Side-chain changes in an antibody against 6-carboxy-5,6,7,8-tetrahydropterin synthase

The target, from Bacteroidota: MAVRVIRKAYFNSAHRLYKKGWSDERNLDVFGKCSYPNFHGHNYTLELSVTGEVDLETGYVIDLKKLEMLIQSCVIEKLDHKNLNLDVPELSGKVPTVENVSIMIYEQIKPHFKDKNIQVTLHETNKNTAIYPAVL

The starting antibody Fv: VH: QVQLVQSGAEVVKPGASVKVSCKASGYTFQLYTIHWVRQAPGQGLEWIGSIDILFDDTNYAQKFQGRATLTVDTSISTAYMELSRLRSDDTAVYYCTRGPPAYIEVPEVWGKGTTVTVSS VL: DIVMTQTPLSLSVTPGQPASISCKSSQSLLSSFGNSNLSWYLQKPGQSPQSLIYKASFRFSGVPDRFSGSGSGTDFTLKISRVEAEDVGVYYCGQSYELPLTFGSGTKVEIK

Heavy and light chain residues carry the prefixes H: and L:, target residues carry none, and numbering is sequential along each chain. All structures and binding outcomes here were computed, and none was measured.

The site was largely helical. CDR-H1 and CDR-H2 lay against K66, M69 and L70, CDR-H3 reached from S73 to P111 and H112, and CDR-L1 met the surface around I103 and E107. Each variant was compared with the template, the best design up to that point.

1. With H:F55L, the modelled interaction got weaker, and the change was dropped. In CDR-H2, the phenylalanine had packed against I62, K66, L70, H112 and F113, whereas leucine reached only H112. The smaller side chain probably left this mostly hydrophobic patch underfilled.

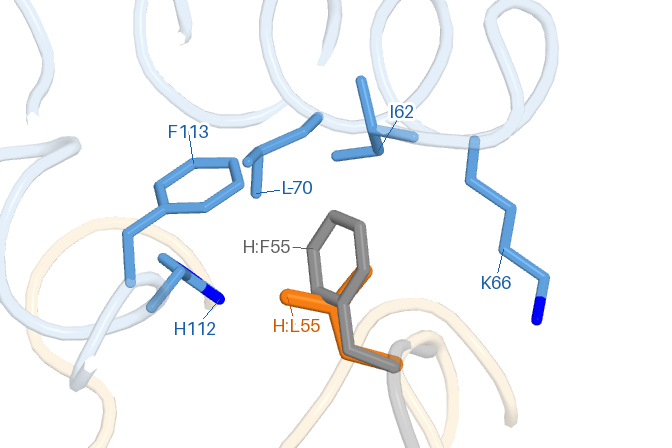
H:F55L beside I62, K66, L70, H112 and F113, with the old side chain gray, the new one orange and target residues blue. Here and below, any dashes link polar atoms that lie close in one sampled model; some don't hold up in repeat predictions, and the text doesn't count them.

2. H:T33A was predicted to bind better and became the template. Neither threonine nor alanine at this CDR-H1 position made a lasting contact with the target, so the contacts did not explain the gain.

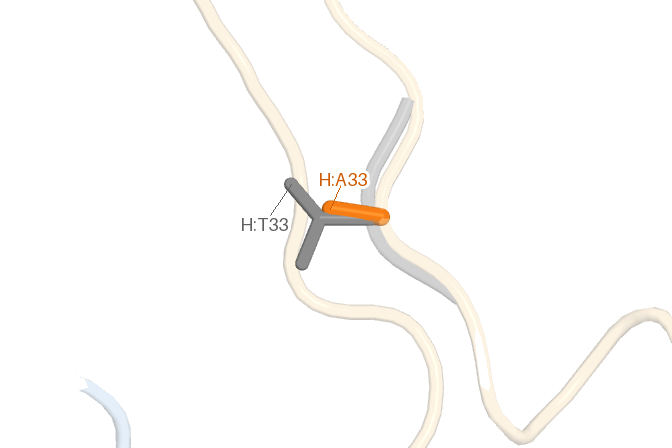
H:T33A, with no target residue near enough to be drawn.

3. H:L54Y was strongly disfavored by the calculation and was discarded. This CDR-H2 leucine had rested against K66, M69 and L70, with a backbone hydrogen bond to K66. With tyrosine, the antibody could not be placed reliably, suggesting that a rigid ring fitted this helical surface poorly.

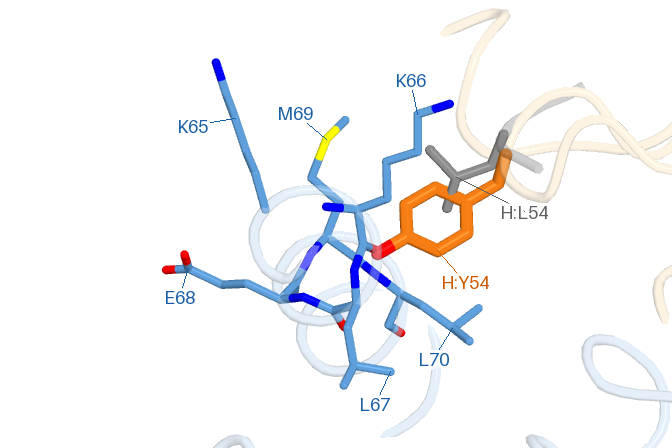
H:L54Y, overlaid on the earlier pose, near K66, M69 and L70.

4. H:A102K left predicted affinity about the same, so the template stood. Alanine in CDR-H3 had touched K78 and Q108. Lysine kept Q108 and exchanged the K78 contact for a salt bridge with E90. The cost of desolvating the charges may have cancelled the benefit of pairing them.

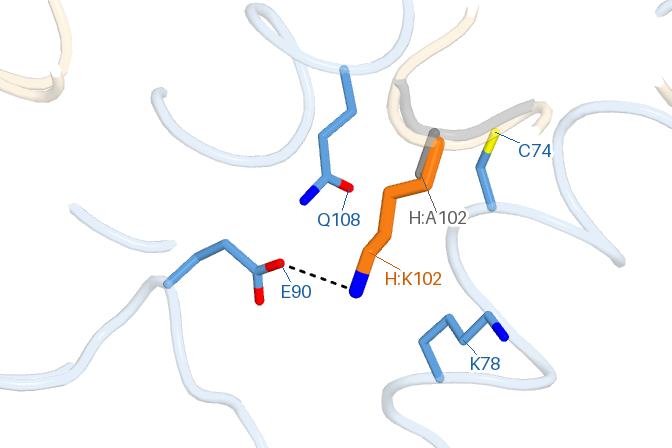
H:A102K with C74, K78, E90 and Q108.

5. For L:F33W, predicted affinity was lower, and phenylalanine stayed. Both rings at this CDR-L1 position packed against L91, K94, N100, I103, M104 and E107, with a backbone hydrogen bond to K94. However, L:S32 lost its hydrogen bonds to E107 and Y132, and L:F58 lost contact with E90. The larger ring apparently displaced its neighbors without gaining new partners.

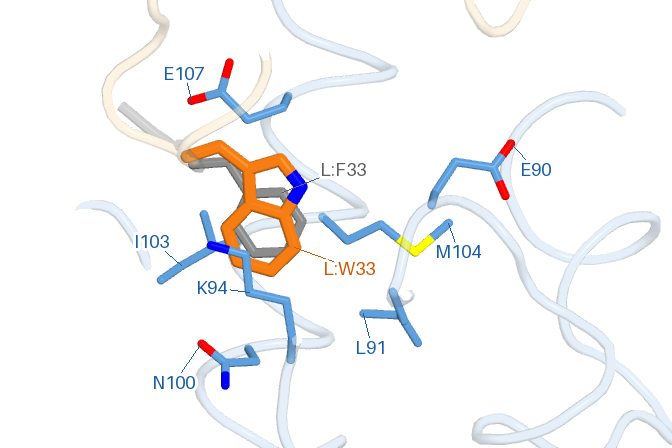
L:F33W among L91, K94, N100, I103, M104 and E107.

6. H:D52Y was predicted to bind far worse and was rejected. The CDR-H2 aspartate had hydrogen-bonded to H112, while tyrosine lay on P111. H:P101 lost its S73 packing and its backbone hydrogen bond to H112, and H:L54 lost M69. New packing of H:L31 on S73 and H:D57 on K114 came with H:D57 sitting near the like-charged D115. The damage probably came from this wider rearrangement.

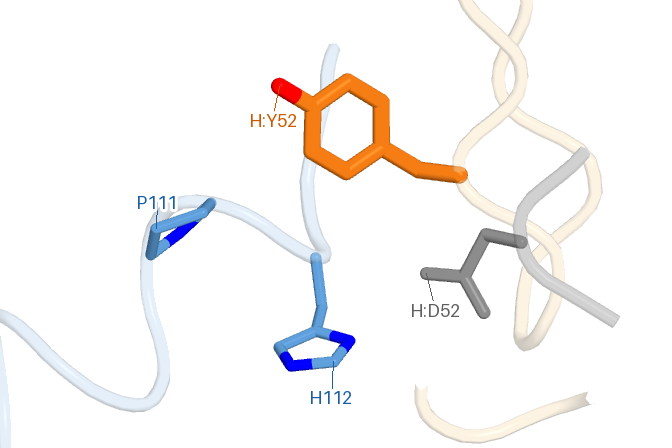
H:D52Y beside P111 and H112.

7. The calculation heavily disfavored H:L54F, and leucine was retained. Its contacts with K66, M69 and L70 again gave way to an uncertain placement. Since phenylalanine has no hydroxyl, the ring itself was the likelier problem in variant 3 too.

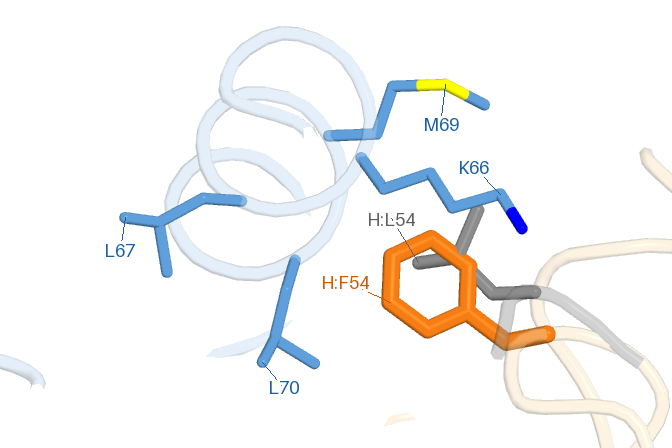
H:L54F with K66, L67, M69 and L70.

8. Together, H:L54W, H:N59W, H:A102Q and L:F33Q gave a much lower predicted affinity, and none was kept. Previously, H:L54 had sat on the K66 helix, H:N59 had grazed K114, H:A102 had met K78 and Q108, and L:F33 had covered the I103 patch. No dependable binding mode emerged. Another ring at H:54 was a plausible cause, but the changes could not be separated.

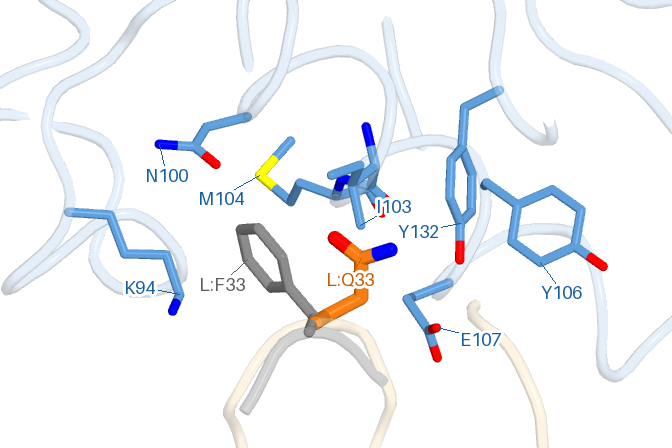
L:F33Q, overlaid on the earlier pose, near K94, N100, I103, M104 and E107.

9. H:F55L, now on the template carrying H:T33A, was again predicted to bind worse and was set aside. Leucine held H112 and F113 but gave up I62, K66 and L70. H:D57 gained a salt bridge with K114, while H:A102 lost Q108. In these surroundings, leucine again seemed to cover too little of the patch.

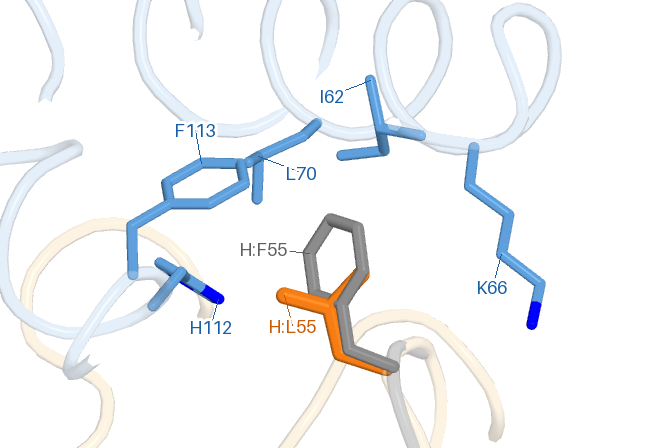
H:F55L against I62, K66, L70, H112 and F113.

10. H:L31G made the modelled interaction much weaker, leaving the template unchanged. The CDR-H1 leucine had packed on M69, and glycine made no steady contact. H:Q30 also lost M69, and L:F58 lost E90. Glycine probably both removed hydrophobic cover from the methionine and loosened the loop.

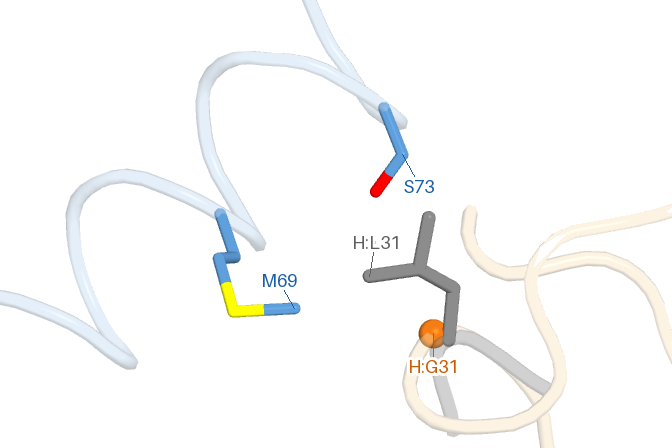
H:L31G near M69 and S73.

11. With L:F33I, the modelled interaction got stronger, and this variant became the template. Isoleucine kept N100, I103 and E107 but released L91, K94 and M104, and the backbone hydrogen bond moved from K94 to E107. L:S31 gained a hydrogen bond to E107, L:S32 now bonded to it through its backbone instead of its side chain, and L:N35 bonded to the E90 backbone. A compact hydrophobic residue seemed to let the loop settle around E107.

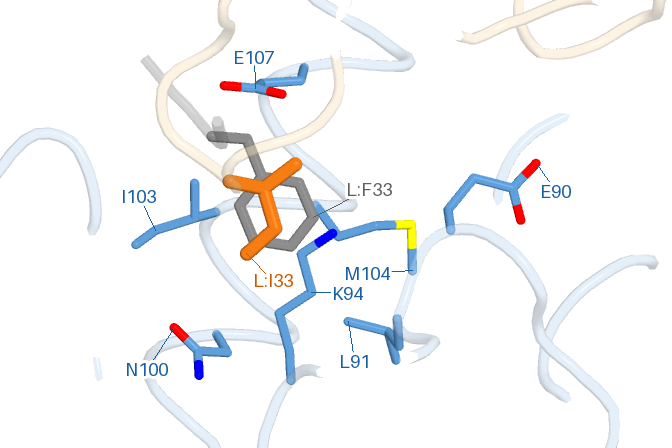
L:F33I among L91, K94, N100, I103, M104 and E107.

12. The combination of H:L31V, H:L54R, L:Y54H and L:L99G was predicted to bind much worse and was abandoned. Both heavy chain leucines had packed on M69, the framework residue L:Y54 had brushed E90, and L:L99 in CDR-L3 had lain against K114. The model found no convincing arrangement for the complex. Arginine near K66 might have been repelled, but no single change could be blamed.

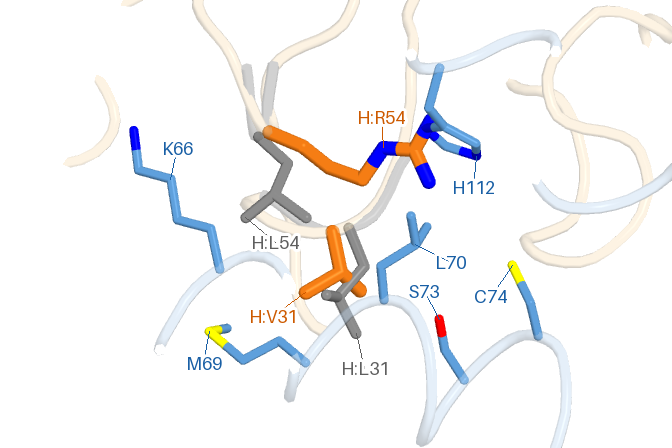
H:L54R and H:L31V, overlaid on the earlier pose, near K66, M69, L70 and S73.

13. Predicted affinity was higher with H:D52F, H:F55L, H:D57N and H:E105Y, and all were carried forward. H:F52 and H:Y105 both packed on P111, replacing a hydrogen bond to H112 and a salt bridge with K114, respectively. H:L55 kept all of phenylalanine's partners except L70. Where aspartate had only skimmed K114, H:N57 packed on it and hydrogen-bonded to the backbone of P111 and H112. H:T58 added a backbone hydrogen bond to K114, although H:A102 lost C74 and Q108, and H:Y103 lost its bond to E90. Because H:F55L and a ring at H:52 had each been disfavored alone, the changes probably depended on their surroundings, and none could take sole credit.

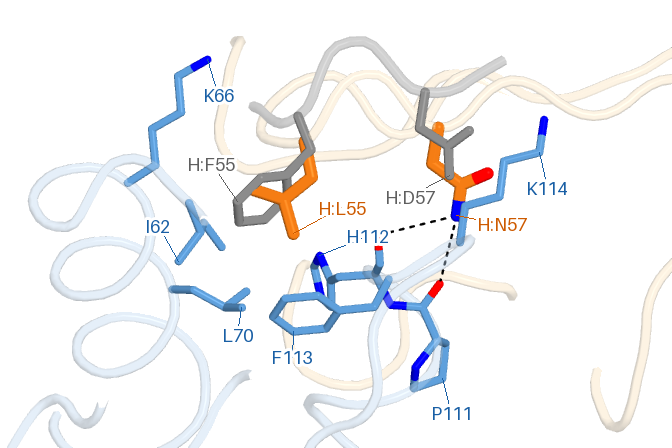
H:F55L and H:D57N with I62, K66, L70, P111, H112, F113 and K114.

14. H:L54W was disfavored by the calculation and was not adopted. Tryptophan kept the K66 and M69 contacts and added a hydrogen bond to the K66 backbone, but it lost L70. Nearby, H:F52 came away from P111, and H:N57 lost its bond to that residue's backbone. The bulky ring appeared to unsettle the rest of CDR-H2.

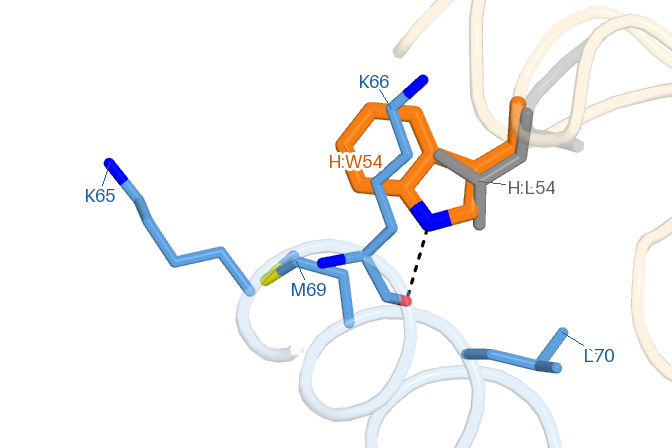
H:L54W beside K65, K66, M69 and L70.

The best design was variant 13, carrying H:T33A, H:D52F, H:F55L, H:D57N, H:E105Y and L:F33I. It had a confidently modelled interface and was predicted to bind far better than the start.

Its sequence: VH: QVQLVQSGAEVVKPGASVKVSCKASGYTFQLYAIHWVRQAPGQGLEWIGSIFILLDNTNYAQKFQGRATLTVDTSISTAYMELSRLRSDDTAVYYCTRGPPAYIYVPEVWGKGTTVTVSS VL: DIVMTQTPLSLSVTPGQPASISCKSSQSLLSSIGNSNLSWYLQKPGQSPQSLIYKASFRFSGVPDRFSGSGSGTDFTLKISRVEAEDVGVYYCGQSYELPLTFGSGTKVEIK

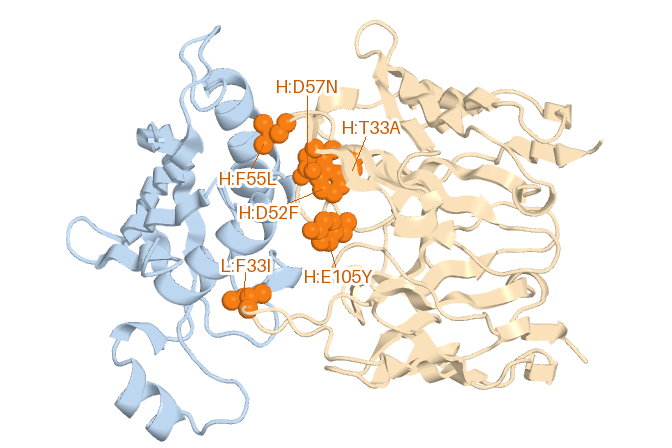
The final complex, with the target pale blue, the binder pale orange and side chains that differ from the start as orange spheres.

Against this target, the predictions favored leucines at H:31 and H:54 to cover M69 and the neighboring K66 and L70. At L:33 they favored compact isoleucine on I103, flanked by hydrogen-bond donors for E107, and at H:33 they preferred alanine to threonine. Around P111 to K114, they favored a set taken together: rings at H:52 and H:105, leucine at H:55, and an amide at H:57 to meet the target backbone. An added salt bridge to E90 brought no predicted gain. The changes to avoid were rings at H:54, glycine at H:31, tryptophan at L:33, and either H:D52Y or H:F55L made alone.